Side-chain swaps in an antibody Fv against a UPF0033 domain protein

The target, a UPF0033 domain-containing protein from Asaia: MSVQIIDITDKTCPMTTVYVRLALDRSQIGQDLVVLLRGEETRRNVLTLLETLGQKAEWEVAENPVESDYRIALCKS

The starting antibody Fv: VH: QITLKESGPTLVKPTQTLTLTCTFSGFDLEKSPWRASWIRQPPGKALEWLASIAYSDKKYYNPSLKSRLTVTKDTSKNQVVLTMTNMDPVDTATYYCARLFLTIIKYWGQGTLVTVSS VL: DIQMTQSPSSLSTSVGDRVTITCRASQDIDNYLAWYQQKPGKAPKLLIYDATILRSGVASRFSGSGSGTDFTFTISSLQPEDVATYFCQQYDSYPYTFGQGTKLEIK

Numbering is sequential along each chain. The site lies mostly on the target's strands and loops, where acidic Asp32, Glu58, Glu60 and Glu63 accompany nonpolar Val34 and Ala73 and basic Lys56 and Arg71. All structures and binding effects described here come from computation, not measurement.

At the start, heavy-chain Arg35 forms a salt bridge with target Asp32, heavy-chain Arg99 with Glu58, and heavy-chain Lys106 with Glu60 and Glu63. Heavy-chain Phe101 and Leu102, in CDR-H3, rest on the strands, while the light chain reaches target Met1, Glu63 and Asn64.

The first step swaps heavy-chain serine 32 to threonine and heavy-chain phenylalanine 101 to tryptophan, for a predicted gain. The larger ring keeps its contacts with target Glu58, Glu60, Arg71 and Ala73 and trades Trp59 for Val34. The threonine, in CDR-H1, grazes target Lys56 and Glu58, where serine had no lasting contact. Elsewhere, heavy-chain Glu30 gains a backbone hydrogen bond to target Lys56, and contacts with target Val3 and Asn64 drop away. This step alone cannot divide the credit, and both swaps are carried forward.

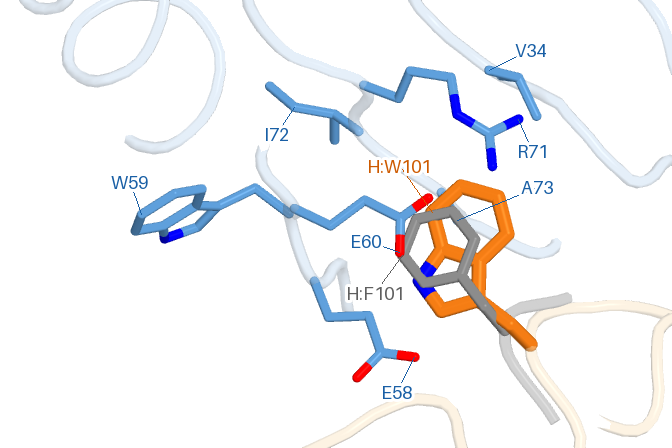
Heavy-chain phenylalanine 101 to tryptophan, with the old side chain in gray, the new one in orange, and target residues including Val34, Glu58, Arg71 and Ala73 in blue. Dashes in these pictures mark polar contacts in a single prediction; some don't hold up in repeat predictions, and the text doesn't count them.

Next comes heavy-chain leucine 102 to aspartate, which ranks far lower than the best design so far. Leucine lies against target Asp32 and Ala73, whereas the variant cannot be placed reliably on the target. A carboxylate here would probably be repelled by target Asp32 and would cover a nonpolar patch poorly. Leucine stays.

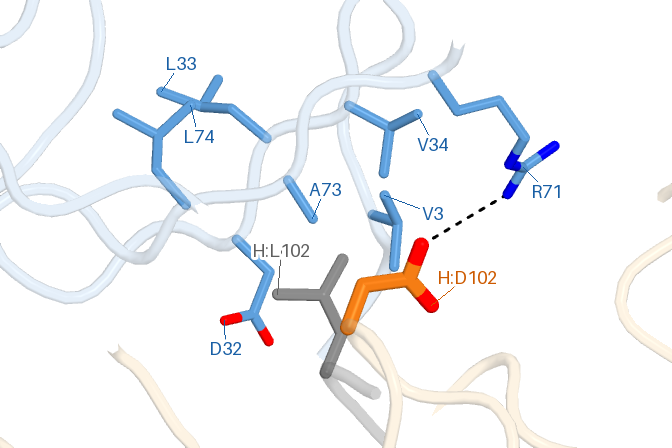
Heavy-chain leucine 102 to aspartate, beside target Val3, Asp32, Val34 and Ala73.

Swapping heavy-chain arginine 35 to serine makes the modelled interaction much weaker. The arginine, in CDR-H1, pairs with target Asp32, and without it no dependable arrangement emerges. Serine is short and uncharged, so loss of that salt bridge is the likely cause. The swap is dropped.

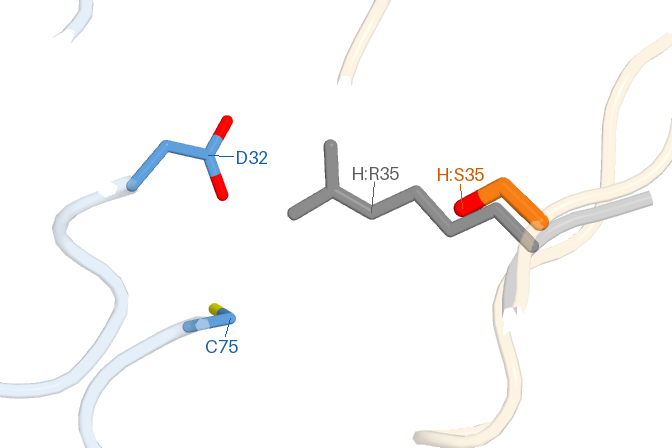
Heavy-chain arginine 35 to serine, with target Asp32 and Cys75.

Changing heavy-chain tryptophan 101 back to phenylalanine gives a predicted loss. The smaller ring touches target Trp59 again and lets go of Val34. Heavy-chain Leu102 picks up target Val3 and Val34, but heavy-chain Glu30 loses its hydrogen bond to Lys56. Because heavy-chain Thr32 is still present, this comparison isolates the tryptophan, whose broader ring appears to cover the strands better. It is kept.

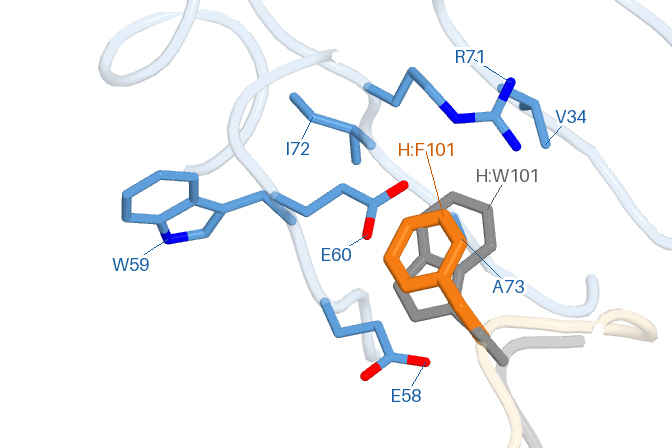
Heavy-chain tryptophan 101 to phenylalanine, among target Val34, Glu58, Trp59, Glu60, Arg71 and Ala73.

The next step combines heavy-chain tryptophan 101 to aspartate with heavy-chain threonine 103 to tyrosine, and the predicted loss is large. The variant's position on the target is uncertain. Aspartate removes the ring and would bring negative charge near target Glu58 and Glu60, while tyrosine adds bulk where threonine only brushes target Met1 and Asp32. Either could be responsible, and neither is retained.

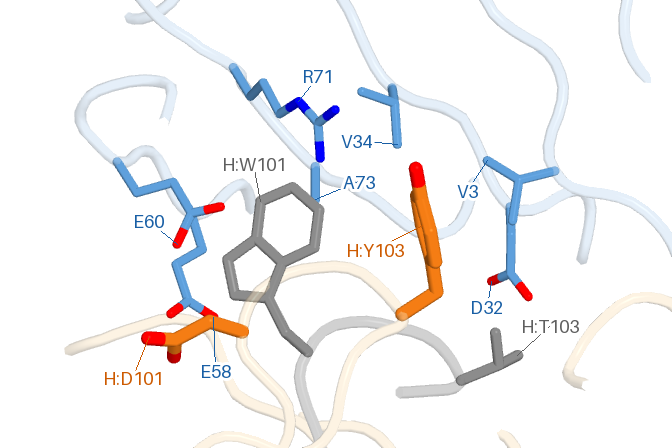
Heavy-chain tryptophan 101 to aspartate and threonine 103 to tyrosine, with target Asp32, Val34, Glu58 and Glu60.

Heavy-chain threonine 103 to alanine, tried alone, ranks far lower. No trustworthy complex is obtained, and threonine's faint contacts with target Met1 and Asp32 do not explain so large an effect. It may help shape CDR-H3, and it stays.

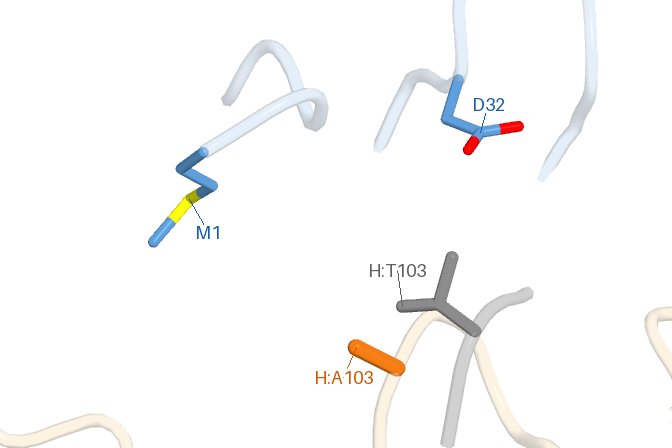
Heavy-chain threonine 103 to alanine, near target Met1 and Asp32.

With heavy-chain arginine 99 to asparagine, the modelled interaction gets much weaker. This CDR-H3 arginine forms a salt bridge with target Glu58, and the variant has no well-defined placement. Asparagine presumably lacks both the reach and the charge to stand in, so arginine remains.

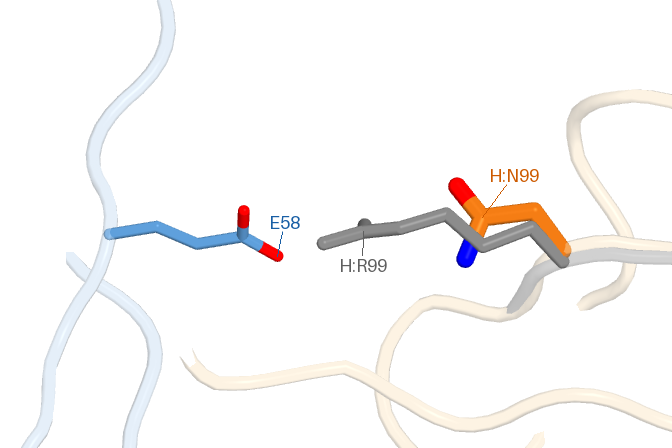
Heavy-chain arginine 99 to asparagine beside target Glu58, with the variant laid onto the earlier design's pose.

Swapping heavy-chain tyrosine 55 to phenylalanine makes the modelled interaction stronger. In the best design so far, this CDR-H2 tyrosine leans on target Lys56 and hydrogen bonds to the backbone of Cys75. Phenylalanine gives up that bond and sits against both residues. A hydroxyl must shed water to bond at an interface, and here it may not repay that cost. The swap is carried forward.

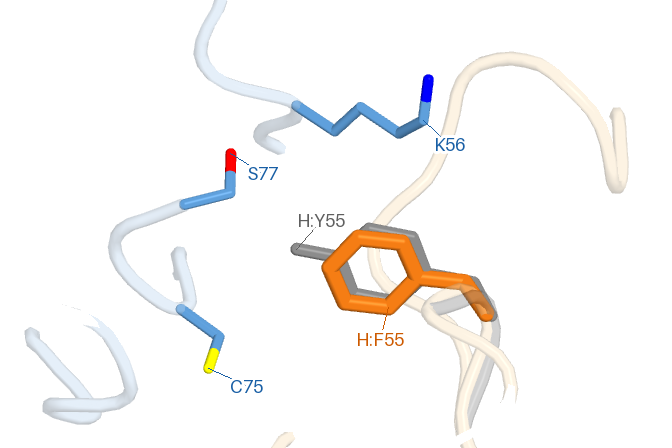
Heavy-chain tyrosine 55 to phenylalanine, with target Lys56, Cys75 and Ser77.

Heavy-chain leucine 102 to tryptophan and light-chain serine 93 to tryptophan together bring a large predicted loss. The leucine now nestles against target Val3, Asp32 and Ala73, and the CDR-L3 serine just reaches target Met1. With both enlarged, the antibody finds no convincing fit. Crowding is plausible, though it cannot be assigned to either position, and both swaps are set aside.

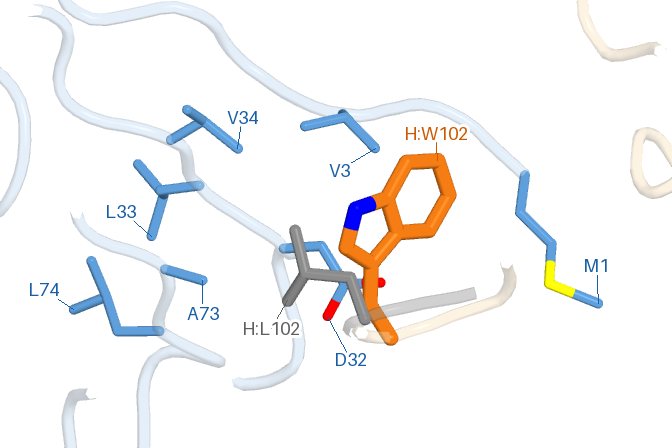
Heavy-chain leucine 102 to tryptophan near target Val3, Asp32 and Ala73, with the variant laid onto the earlier design's pose.

After light-chain arginine 55 to aspartate, the design ranks far lower. This CDR-L2 arginine began in a salt bridge with target Glu63 but by now only skims it. The variant's geometry is unreliable, so the explanation is tentative: even a marginal contact can matter when its charge is reversed next to an acidic surface. Arginine is kept.

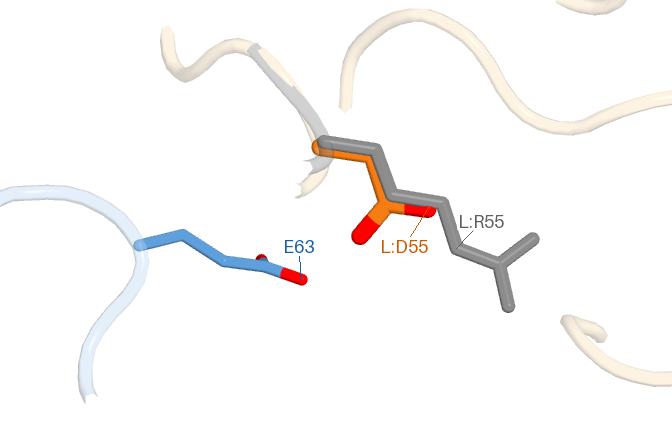
Light-chain arginine 55 to aspartate beside target Glu63, with the variant laid onto the earlier design's pose.

Heavy-chain serine 56 to asparagine yields a predicted gain. Neither side chain holds a lasting contact with the target, so the contacts do not explain the result. An effect on the shape of CDR-H2 is possible. Asparagine joins the best design so far.

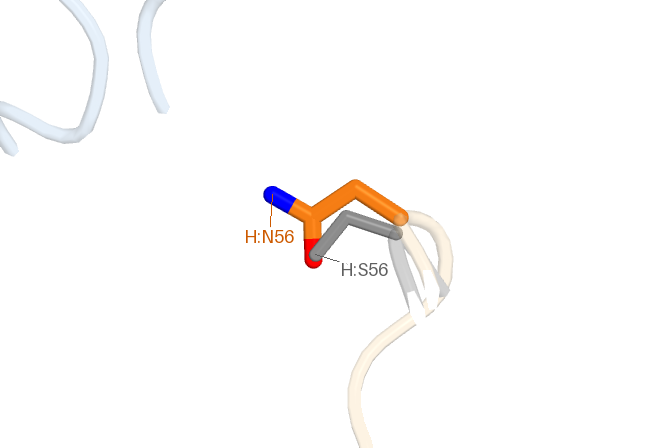
Heavy-chain serine 56 to asparagine, with no target residue close enough to be drawn.

The step from heavy-chain leucine 29 to valine ranks higher. Neither residue engages the target steadily, but their CDR-H1 neighbors gain contacts. Heavy-chain Lys31 makes a backbone-to-backbone hydrogen bond with target Ala57, and heavy-chain Thr32 settles against Glu58. Farther away, light-chain Tyr32 loses a hydrogen bond to target Met1. The smaller side chain may let CDR-H1 sit more closely on the target, and it is carried forward.

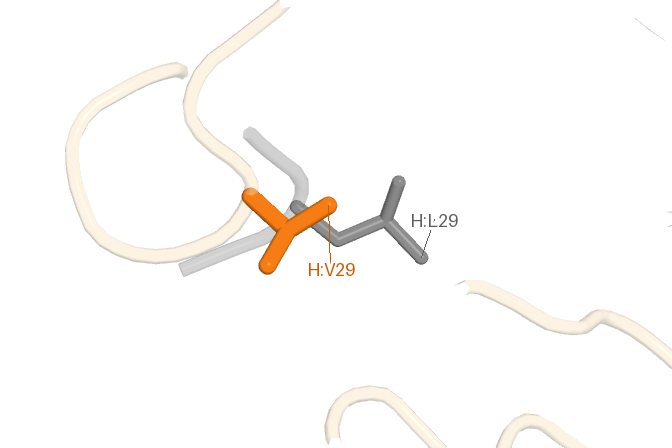
Heavy-chain leucine 29 to valine, with no target residue near enough to appear.

Pairing light-chain tyrosine 32 to leucine with light-chain tyrosine 49 to arginine leaves the ranking about the same. Leucine gives up slight contacts with target Met1 and Val3. At framework position 49, hydrogen bonds to target Glu63 and Arg71 give way to a salt bridge with Glu63. However, the new arginine lies near the like charge of target Arg71, and heavy-chain Lys106 and light-chain Ser56 lose their salt bridge and packing, respectively, with Glu63. These changes may cancel, and neither swap is adopted.

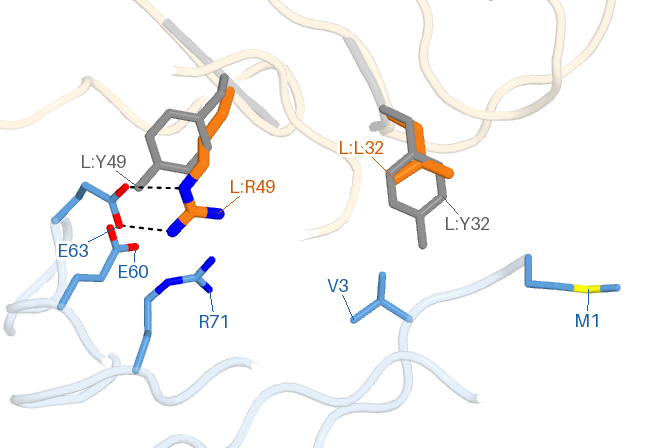
Light-chain tyrosine 49 to arginine and tyrosine 32 to leucine, with target Met1, Val3, Glu63 and Arg71.

Heavy-chain threonine 103 to aspartate produces little predicted change. Both side chains touch target Met1, and aspartate also comes near the like charge of target Asp32. Heavy-chain Leu102 gains contact with target Val3 and light-chain Tyr32 with Met1, while light-chain Ser56 no longer rests on Glu63. Given the earlier alanine result, a small polar side chain may be what suits this position. Threonine stays.

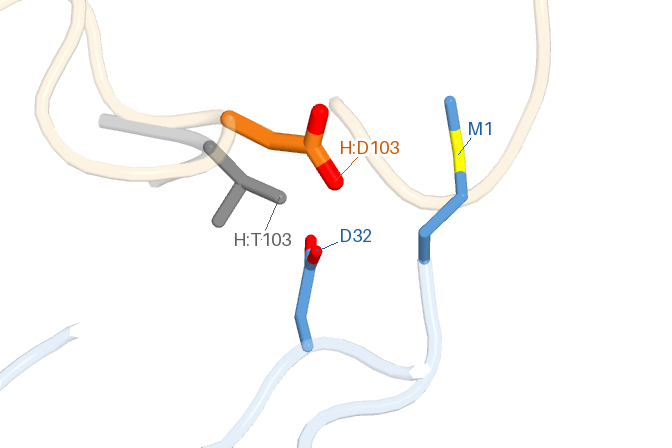
Heavy-chain threonine 103 to aspartate, next to target Met1 and Asp32.

With heavy-chain phenylalanine 55 to tryptophan, the modelled interaction is essentially unchanged. Either ring lies against target Lys56 and Cys75. Light-chain Tyr32 gains contacts with target Met1, Ser2 and Val3, and light-chain Ser56 loses its packing against Glu63. The extra ring area seems to add little, so phenylalanine is retained.

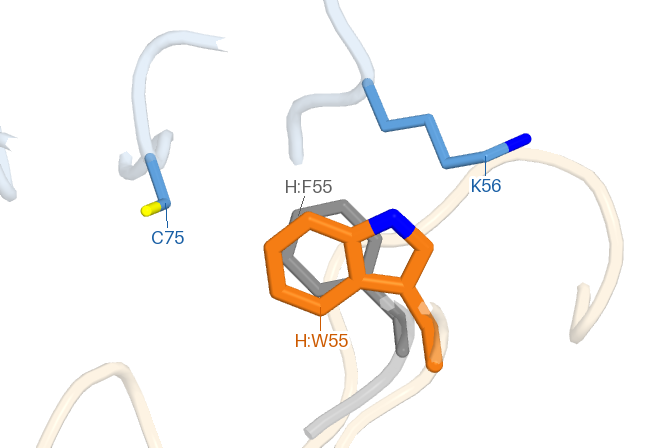
Heavy-chain phenylalanine 55 to tryptophan, with target Lys56 and Cys75.

The best design overall ranks far higher than the start. It carries heavy-chain Val29, Thr32, Phe55, Asn56 and Trp101, with the light chain unchanged.

Its sequence: VH: QITLKESGPTLVKPTQTLTLTCTFSGFDVEKTPWRASWIRQPPGKALEWLASIAFNDKKYYNPSLKSRLTVTKDTSKNQVVLTMTNMDPVDTATYYCARLWLTIIKYWGQGTLVTVSS VL: DIQMTQSPSSLSTSVGDRVTITCRASQDIDNYLAWYQQKPGKAPKLLIYDATILRSGVASRFSGSGSGTDFTFTISSLQPEDVATYFCQQYDSYPYTFGQGTKLEIK

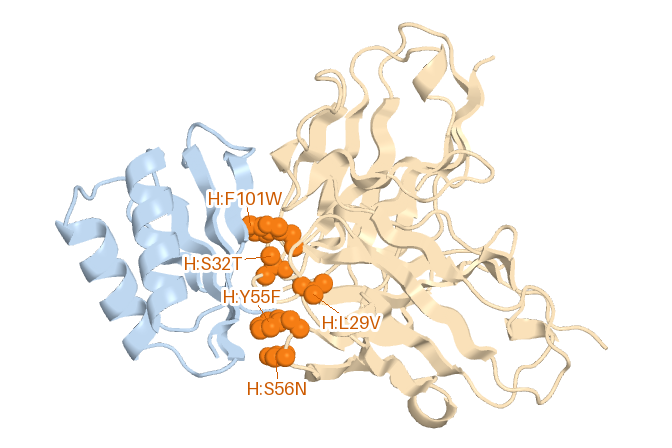
The whole final complex, with the target in pale blue, the binder in pale orange, and side chains that differ from the start as orange spheres.

Against this target, the predictions favor long, positive side chains facing the acidic residues: heavy-chain Arg35 at target Asp32 and heavy-chain Arg99 at Glu58. Heavy-chain Lys106 pairs similarly with target Glu60 and Glu63, though it is never varied. They also favor a broad aromatic ring at heavy-chain 101 over target Val34 and Ala73, a medium nonpolar side chain at heavy-chain 102, and phenylalanine or tryptophan at heavy-chain 55 against target Lys56 and Cys75. Heavy-chain 103 accepts threonine or aspartate, and heavy-chain Val29 and Asn56 appear to help indirectly. Light-chain Tyr49 and Ser56 complete the modelled interface at target Glu63, as do light-chain Asp92, Tyr94 and Tyr96 at target Met1.

The predictions argue against replacing heavy-chain Arg35 or Arg99 with short neutral residues, placing negative charge at heavy-chain 102 or light-chain 55, and trimming heavy-chain 103 to alanine. Also disfavored, though tested only as pairs, are heavy-chain Asp101 with Tyr103, and heavy-chain Trp102 with light-chain Trp93.